# Substitutions in a minibinder against a Vairimorpha Sm-like protein

The target is a U6 snRNA-associated Sm-like protein from Vairimorpha, or possibly one domain of it. Its site consists mostly of strands, where hydrophobic side chains lie among polar and charged ones.

Target sequence: MLPPLEYLTLFIKSKVTVIMKDGEIYNGLLEGVDNHINIMISDYNENMNNKIMFIRGENICCIGEKM

The binder has 84 residues and meets the site with two helices and a loop.

Starting design: PPPASEPSRRLALEVIRLLKEVERALNDPDGDYELKNPAAFGSSSGGKYSKEELEEIRRDARSFLRTMVERGELSEEEIEALRQ

All structures and outcomes here come from computational prediction, not measurement, and real binding may differ. Each trial modifies the parent, the best design so far, and its substitutions carry forward only if the variant ranks better.

## Trial 1: L18->G, E56->M

Problem: Binder L18 in helix 1 rests against target F54, and binder E56 in helix 2 forms a salt bridge with target R56. What do L18->G and E56->M do?

Solution: Predicted binding is reduced. G18 makes no lasting contact, while M56 touches target R56 without pairing charges. Lost contacts or glycine's tendency to loosen helices may be responsible.

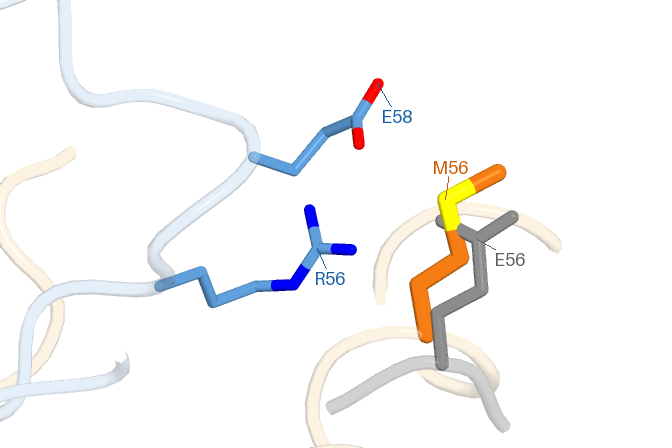
E56->M beside target R56 and E58, with the old side chain gray, the new one orange and target residues blue. In every panel, a dashed line is a polar contact in that particular model; a bond that most other predictions lack is treated as absent in the text.

## Trial 2: A40->F, D60->L, R71->N

Problem: The binder's loop residue A40 shares a backbone hydrogen bond with target F54. In helix 2, D60 touches target N38 and F54 and pairs with target R56, while R71 hydrogen-bonds to the target's V33 backbone. How do A40->F, D60->L and R71->N fare?

Solution: The variant ranks far worse and cannot be placed reliably on the target. Disturbing several polar links at once may be the cause.

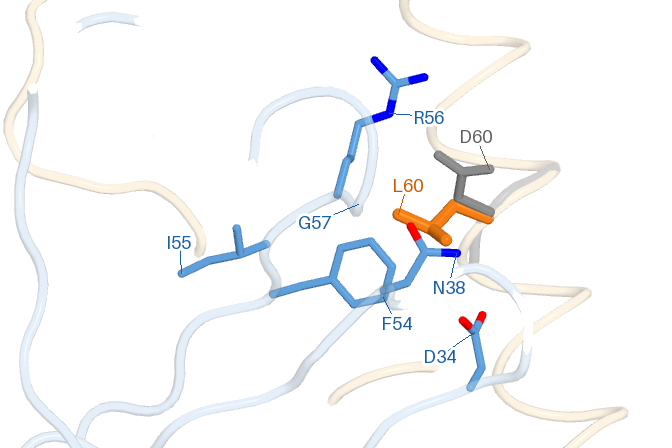
D60->L overlaid on the parent's pose, near target N38, F54 and R56.

## Trial 3: E56->Q, D60->Q

Problem: Binder E56 and D60 both form salt bridges with target R56. What if E56->Q and D60->Q remove their charges?

Solution: Predicted binding is essentially unchanged. Both glutamines hydrogen-bond to target R56, and Q60 also to target E58, while binder R59 no longer sits near the like-charged R56. These changes may offset the lost salt bridges.

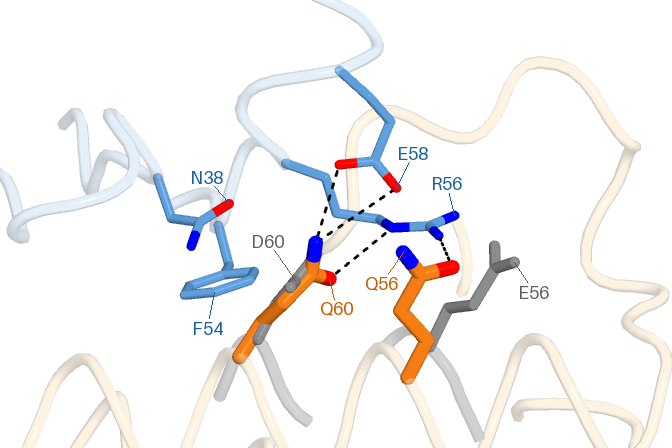
E56->Q and D60->Q with target N38, F54, R56 and E58.

## Trial 4: G42->P

Problem: G42, in the binder's loop, hydrogen-bonds through its backbone to target Y26. What follows from G42->P?

Solution: Predicted binding is improved, and this variant becomes the parent. Proline trades that bond for contact with target Y26, M53 and I55. Its ring probably fits this hydrophobic patch and may also stiffen the loop.

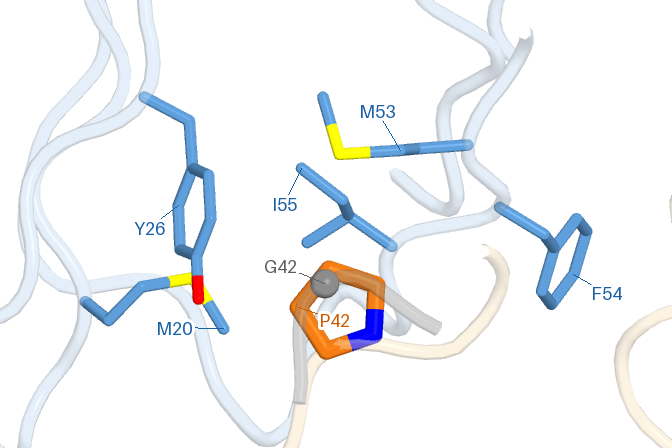
G42->P among target M20, Y26, M53 and I55.

## Trial 5: F41->N

Problem: The binder's loop residue F41 lies against target F54. How does the smaller, polar side chain of F41->N compare?

Solution: It is predicted to be harmless but brings no gain. N41 hydrogen-bonds to target N59, which may compensate for the lost aromatic contact.

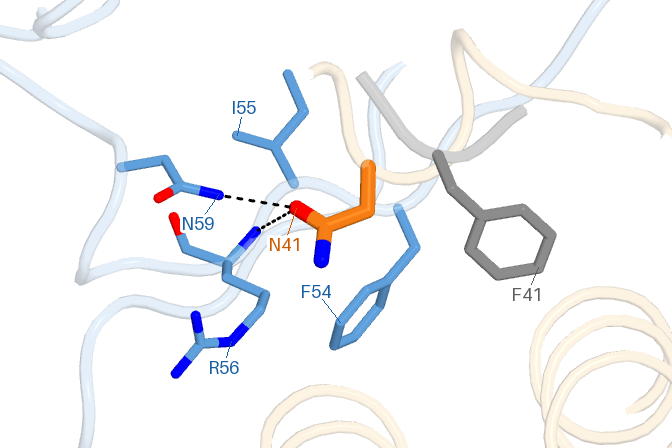
F41->N near target F54 and N59.

## Trial 6: F41->L, A61->L

Problem: Binder F41 in the loop and A61 in helix 2 both touch target F54. What comes of F41->L with A61->L?

Solution: The pair ranks better and is carried forward. Both leucines contact target F54 and may enclose its ring more snugly, though their separate contributions are unknown.

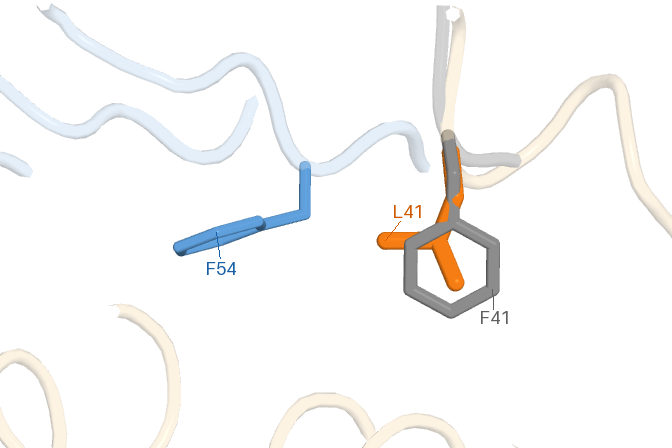
F41->L beside target F54.

## Trial 7: E14->K, L18->I, E21->D

Problem: Along binder helix 1, E14 touches target I52, L18 now meets target M40, and E21 has no consistent partner. What is the effect of E14->K, L18->I and E21->D?

Solution: The predicted effect is positive, and all three enter the parent. K14 and I18 keep the same partners and D21 still has none, so the contacts do not explain the gain.

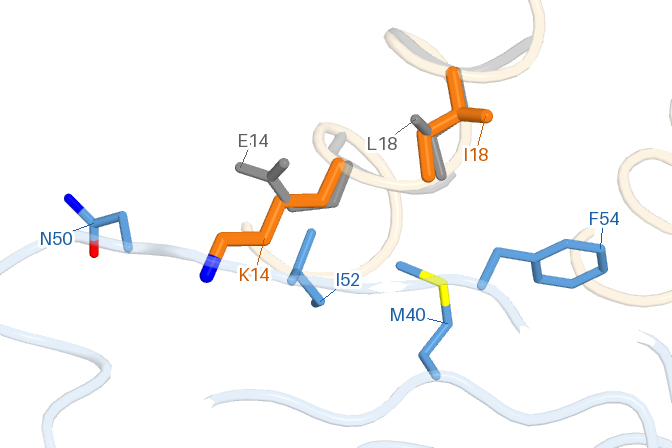
E14->K and L18->I with target M40 and I52.

## Trial 8: K14->W, T67->N

Problem: Binder K14 touches target I52, and T67 in helix 2 touches target D34. Do K14->W and T67->N make a difference?

Solution: The variant ranks about the same. W14 additionally reaches target E31 and M40, and N67 hydrogen-bonds to target N35, but binder F64 loses its backbone bond to target D34. Gains and losses may cancel.

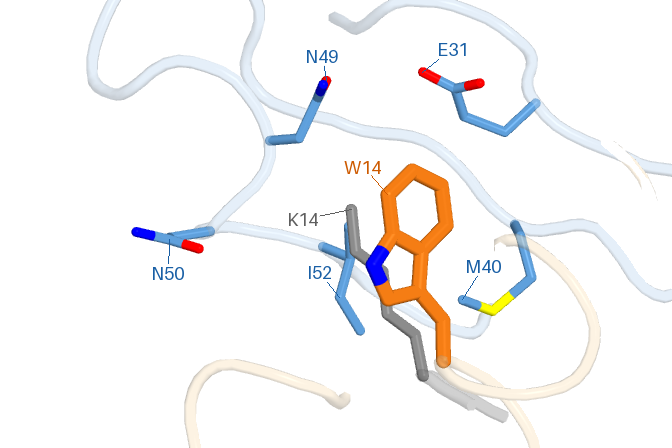
K14->W near target E31, M40 and I52.

## Trial 9: P42->F, I57->E, E70->S

Problem: Binder P42 now nestles among target M20, Y26, M53 and I55. In helix 2, I57 contacts target R56 and E70 grazes target N35. How do P42->F, I57->E and E70->S perform?

Solution: Together they are predicted to be harmful. F42 exchanges target I55 for N59, E57 still touches target R56, and S70 loses contact. Giving up proline's fit and rigidity is one possible cause.

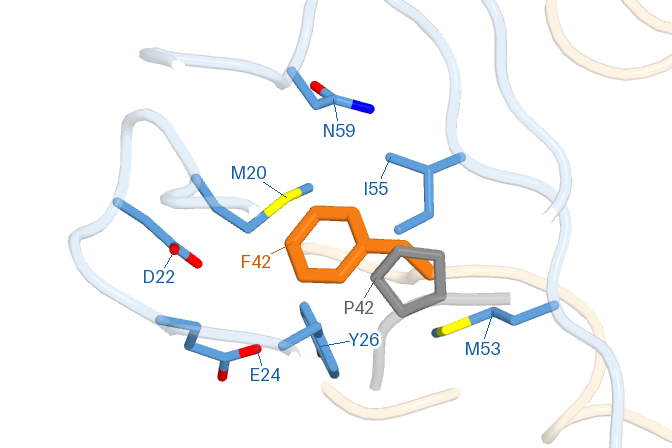
P42->F among target Y26, M53, I55 and N59.

## Trial 10: L11->R, E56->L

Problem: Binder L11 in helix 1 lies against target E31 and M40, while binder E56 pairs with target R56 near the like-charged E58. What happens with L11->R and E56->L?

Solution: The design ranks worse. Both new side chains make only glancing contact, and binder I18 loses target M40. Poorer coverage of that methionine may contribute.

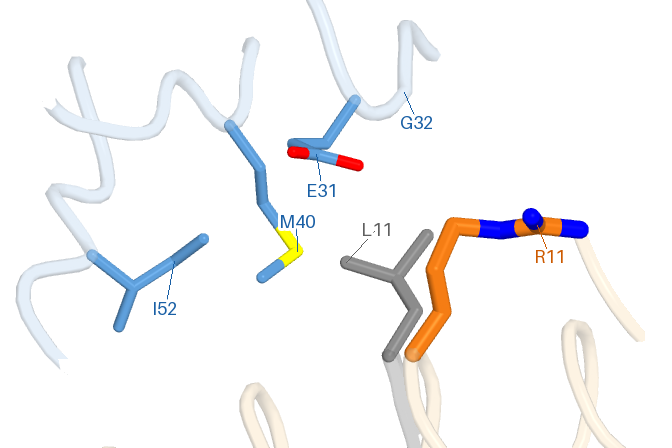
L11->R beside target E31 and M40.

## Trial 11: K14->I, T67->K

Problem: Binder K14 sits against target I52, and binder T67 against target D34. Where do K14->I and T67->K lead?

Solution: Predicted binding is greatly reduced. I14 adds target M40 and K67 adds target N35, but binder P42 loses target M20 and binder F64 its backbone bond to target D34. That bond also disappears harmlessly in trial 8, so the contacts leave the size of the drop unexplained.

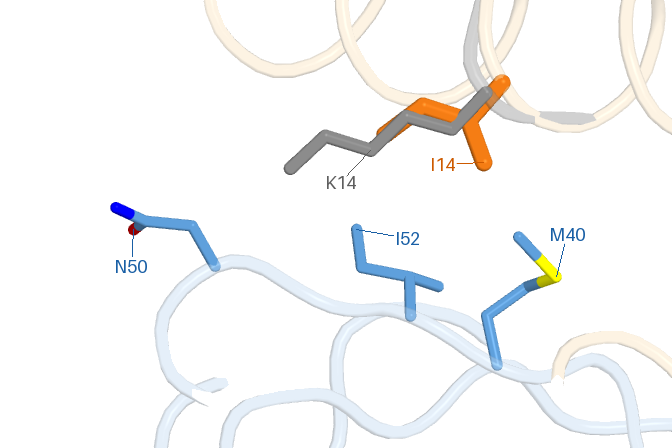
K14->I with target M40, N50 and I52.

## Trial 12: R59->Q, D60->F

Problem: Binder R59 in helix 2 lies near the positive target R56. Binder D60 pairs with that target arginine and touches target N38 and F54. What do R59->Q and D60->F bring?

Solution: The predicted effect is strongly negative. The binder shifts, Q59 has no regular partner, and F60 takes the patch that binder F64 occupies in the parent. Binder E53 now pairs with target R56, but L11 and I18 leave target M40. The added ring may favor a poorer arrangement.

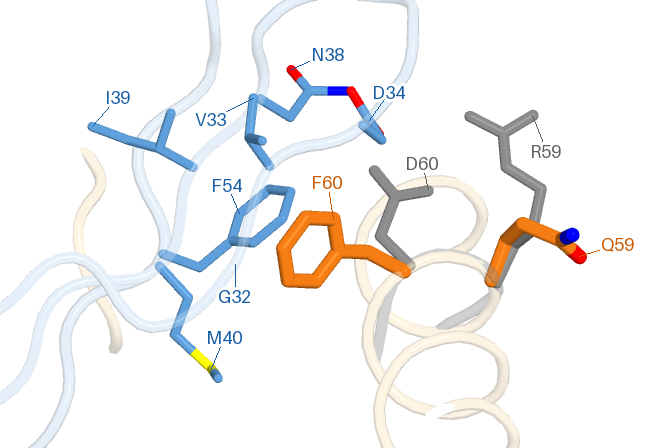
R59->Q and D60->F near target D34, N38, M40 and F54, with the parent overlaid on the new pose.

## Trial 13: S44->T, R71->M

Problem: The binder's loop residue S44 brushes target D22, and its R71 hydrogen-bonds to the target's V33 backbone. How do S44->T and R71->M rank?

Solution: They rank worse. T44 keeps the faint contact, whereas M71 loses touch with the target. Methionine's side chain cannot donate arginine's hydrogen bond, a plausible cause, though neither substitution is tried alone.

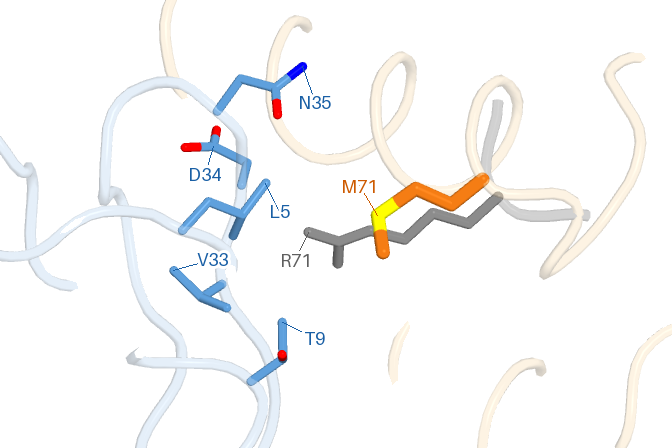
R71->M near target V33, D34 and N35.

## Trial 14: E56->W

Problem: Binder E56 forms a salt bridge with target R56 but also lies near the acidic target E58. What does E56->W change?

Solution: Predicted binding is about unchanged. W56 only skims target R56, against which binder D60 now also packs. The lost bridge seems dispensable, perhaps because D60 supplies another and the repulsion from E58 is gone.

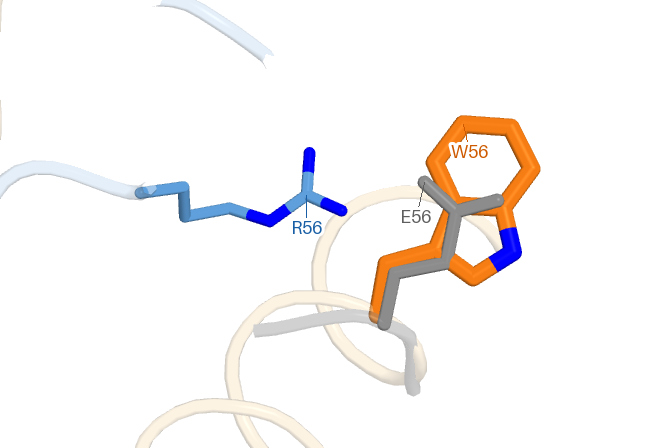
E56->W beside target R56.

## Trial 15: K14->I, F64->K

Problem: Binder K14 touches target I52. F64 in helix 2 sits among target G32, V33, D34, N38, I39, M40 and F54, with a backbone hydrogen bond to D34. What results from K14->I and F64->K?

Solution: The pair is predicted to be very harmful, and no dependable binding arrangement emerges. Burying a charge in place of the ring is probably costly, but K14->I also features in the large drop of trial 11 and may share the blame.

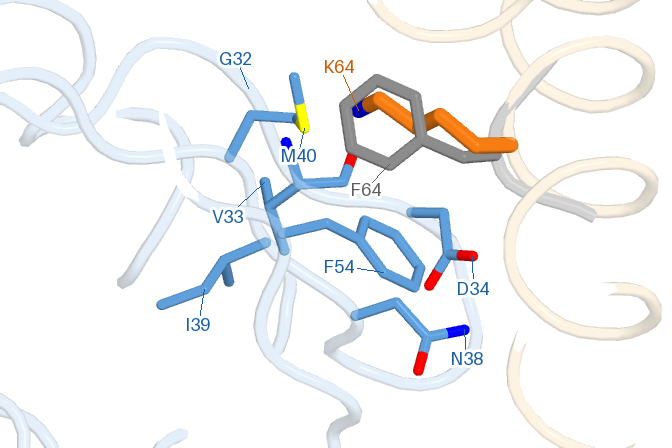
F64->K superimposed on the parent's pose, among target V33, D34, M40 and F54.

## Trial 16: K14->D, I18->M

Problem: In binder helix 1, K14 meets target I52 and I18 meets target M40. How does the design respond to K14->D and I18->M?

Solution: The predicted effect is neutral. D14 still touches target I52, suggesting that charge matters little here. M18 extends to target I52, M53 and F54, perhaps balancing binder P42's loss of target M20 and I55.

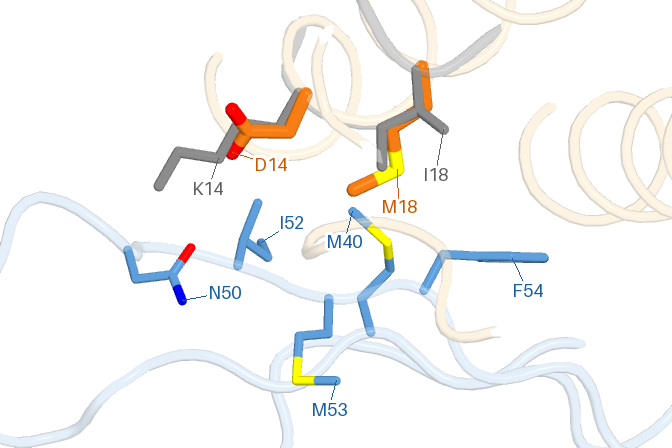
K14->D and I18->M with target M40, I52, M53 and F54.

## Trial 17: L41->A, L61->M

Problem: Binder L41 and L61 both press against target F54. What happens under L41->A and L61->M?

Solution: Predicted binding is sharply reduced, and the binder's placement becomes uncertain. Alanine may be too small to cover F54 and lacks the side-chain hydrogen bond asparagine offers in trial 5, although L61->M could also contribute.

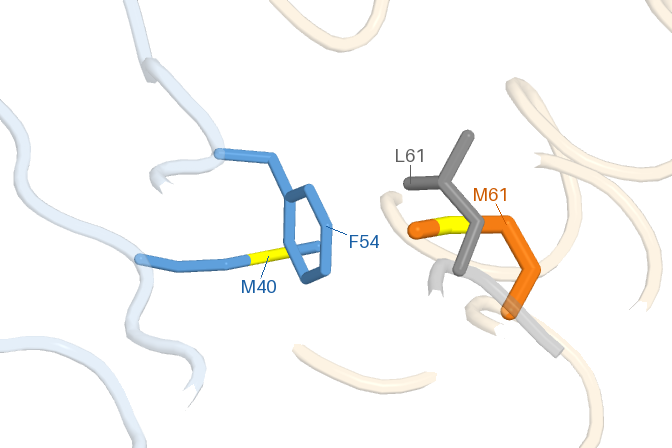
L61->M near target M40 and F54.

## Trial 18: I18->M, E56->D, L61->M

Problem: Binder I18, E56 and L61 engage target M40, R56 and F54, respectively. What do I18->M, E56->D and L61->M do together?

Solution: They are predicted to be harmless, and the parent stays. M18 adds target I52 and M53, D56 scarcely reaches target R56, and M61 retains target F54. Tolerance of M61 here suggests that the drop in trial 17 involves L41->A, alone or in combination.

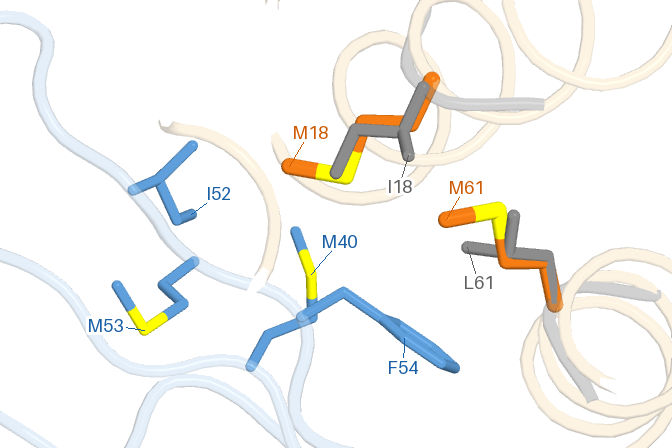
I18->M and L61->M beside target M40, I52, M53 and F54.

## Trial 19: R59->E, F64->L

Problem: Binder R59 is close to the like-charged target R56, and binder F64 covers the patch around target V33 and M40. How do R59->E and F64->L turn out?

Solution: The variant ranks worse. E59 finds no lasting partner, and L64 keeps the backbone bond to target D34 but loses target G32, N38 and I39. Leucine may underfill the patch, though its effect is not isolated.

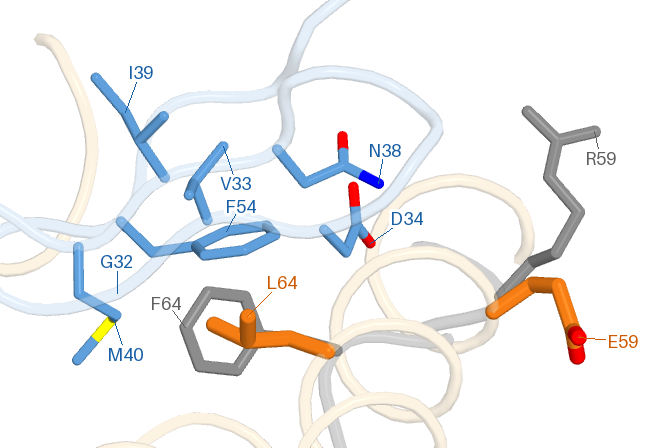
F64->L and R59->E with target G32, D34, N38, I39 and F54.

## The resulting design

The best design comes from trial 7 and ranks far better than the start. It carries E14->K, L18->I, E21->D, F41->L, G42->P and A61->L.

Final sequence: PPPASEPSRRLALKVIRILKDVERALNDPDGDYELKNPAALPSSSGGKYSKEELEEIRRDLRSFLRTMVERGELSEEEIEALRQ

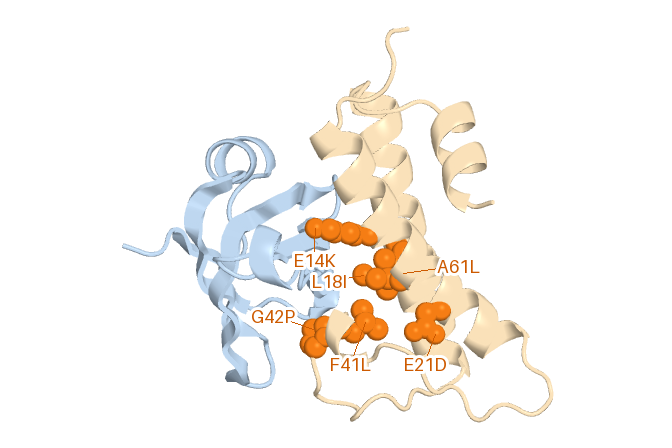
The final complex, with the target pale blue, the binder pale orange and side chains that differ from the start as orange spheres.

## What this target wants from a binder

The predictions favor well-fitted hydrophobic contact around target M40 and F54. Binder L11, V15 and I18 cover the methionine, leucines at 41 and 61 meet the phenylalanine, and the aromatic F64 touches both. Proline at binder position 42, against target Y26, M53 and I55, is the only substitution predicted to help on its own.

Around this core, the favored designs keep hydrogen bonds from the binder's A40 backbone to target F54, from S63 to target D34 and from R71 to target V33. They also offer target R56 an acidic or polar partner at binder position 60. Binder positions 14 and 56 accept varied side chains, and extra contacts alone do not ensure better predicted binding.

The predictions disfavor variants with a positive charge at binder position 11 or 64, a hydrophobic residue at 60, a tiny residue at 18 or 41, a replacement for P42, F64 or R71, or K14->I paired with T67->K. Each of these cautions rests on combined substitutions, so the cost of any single one remains an inference.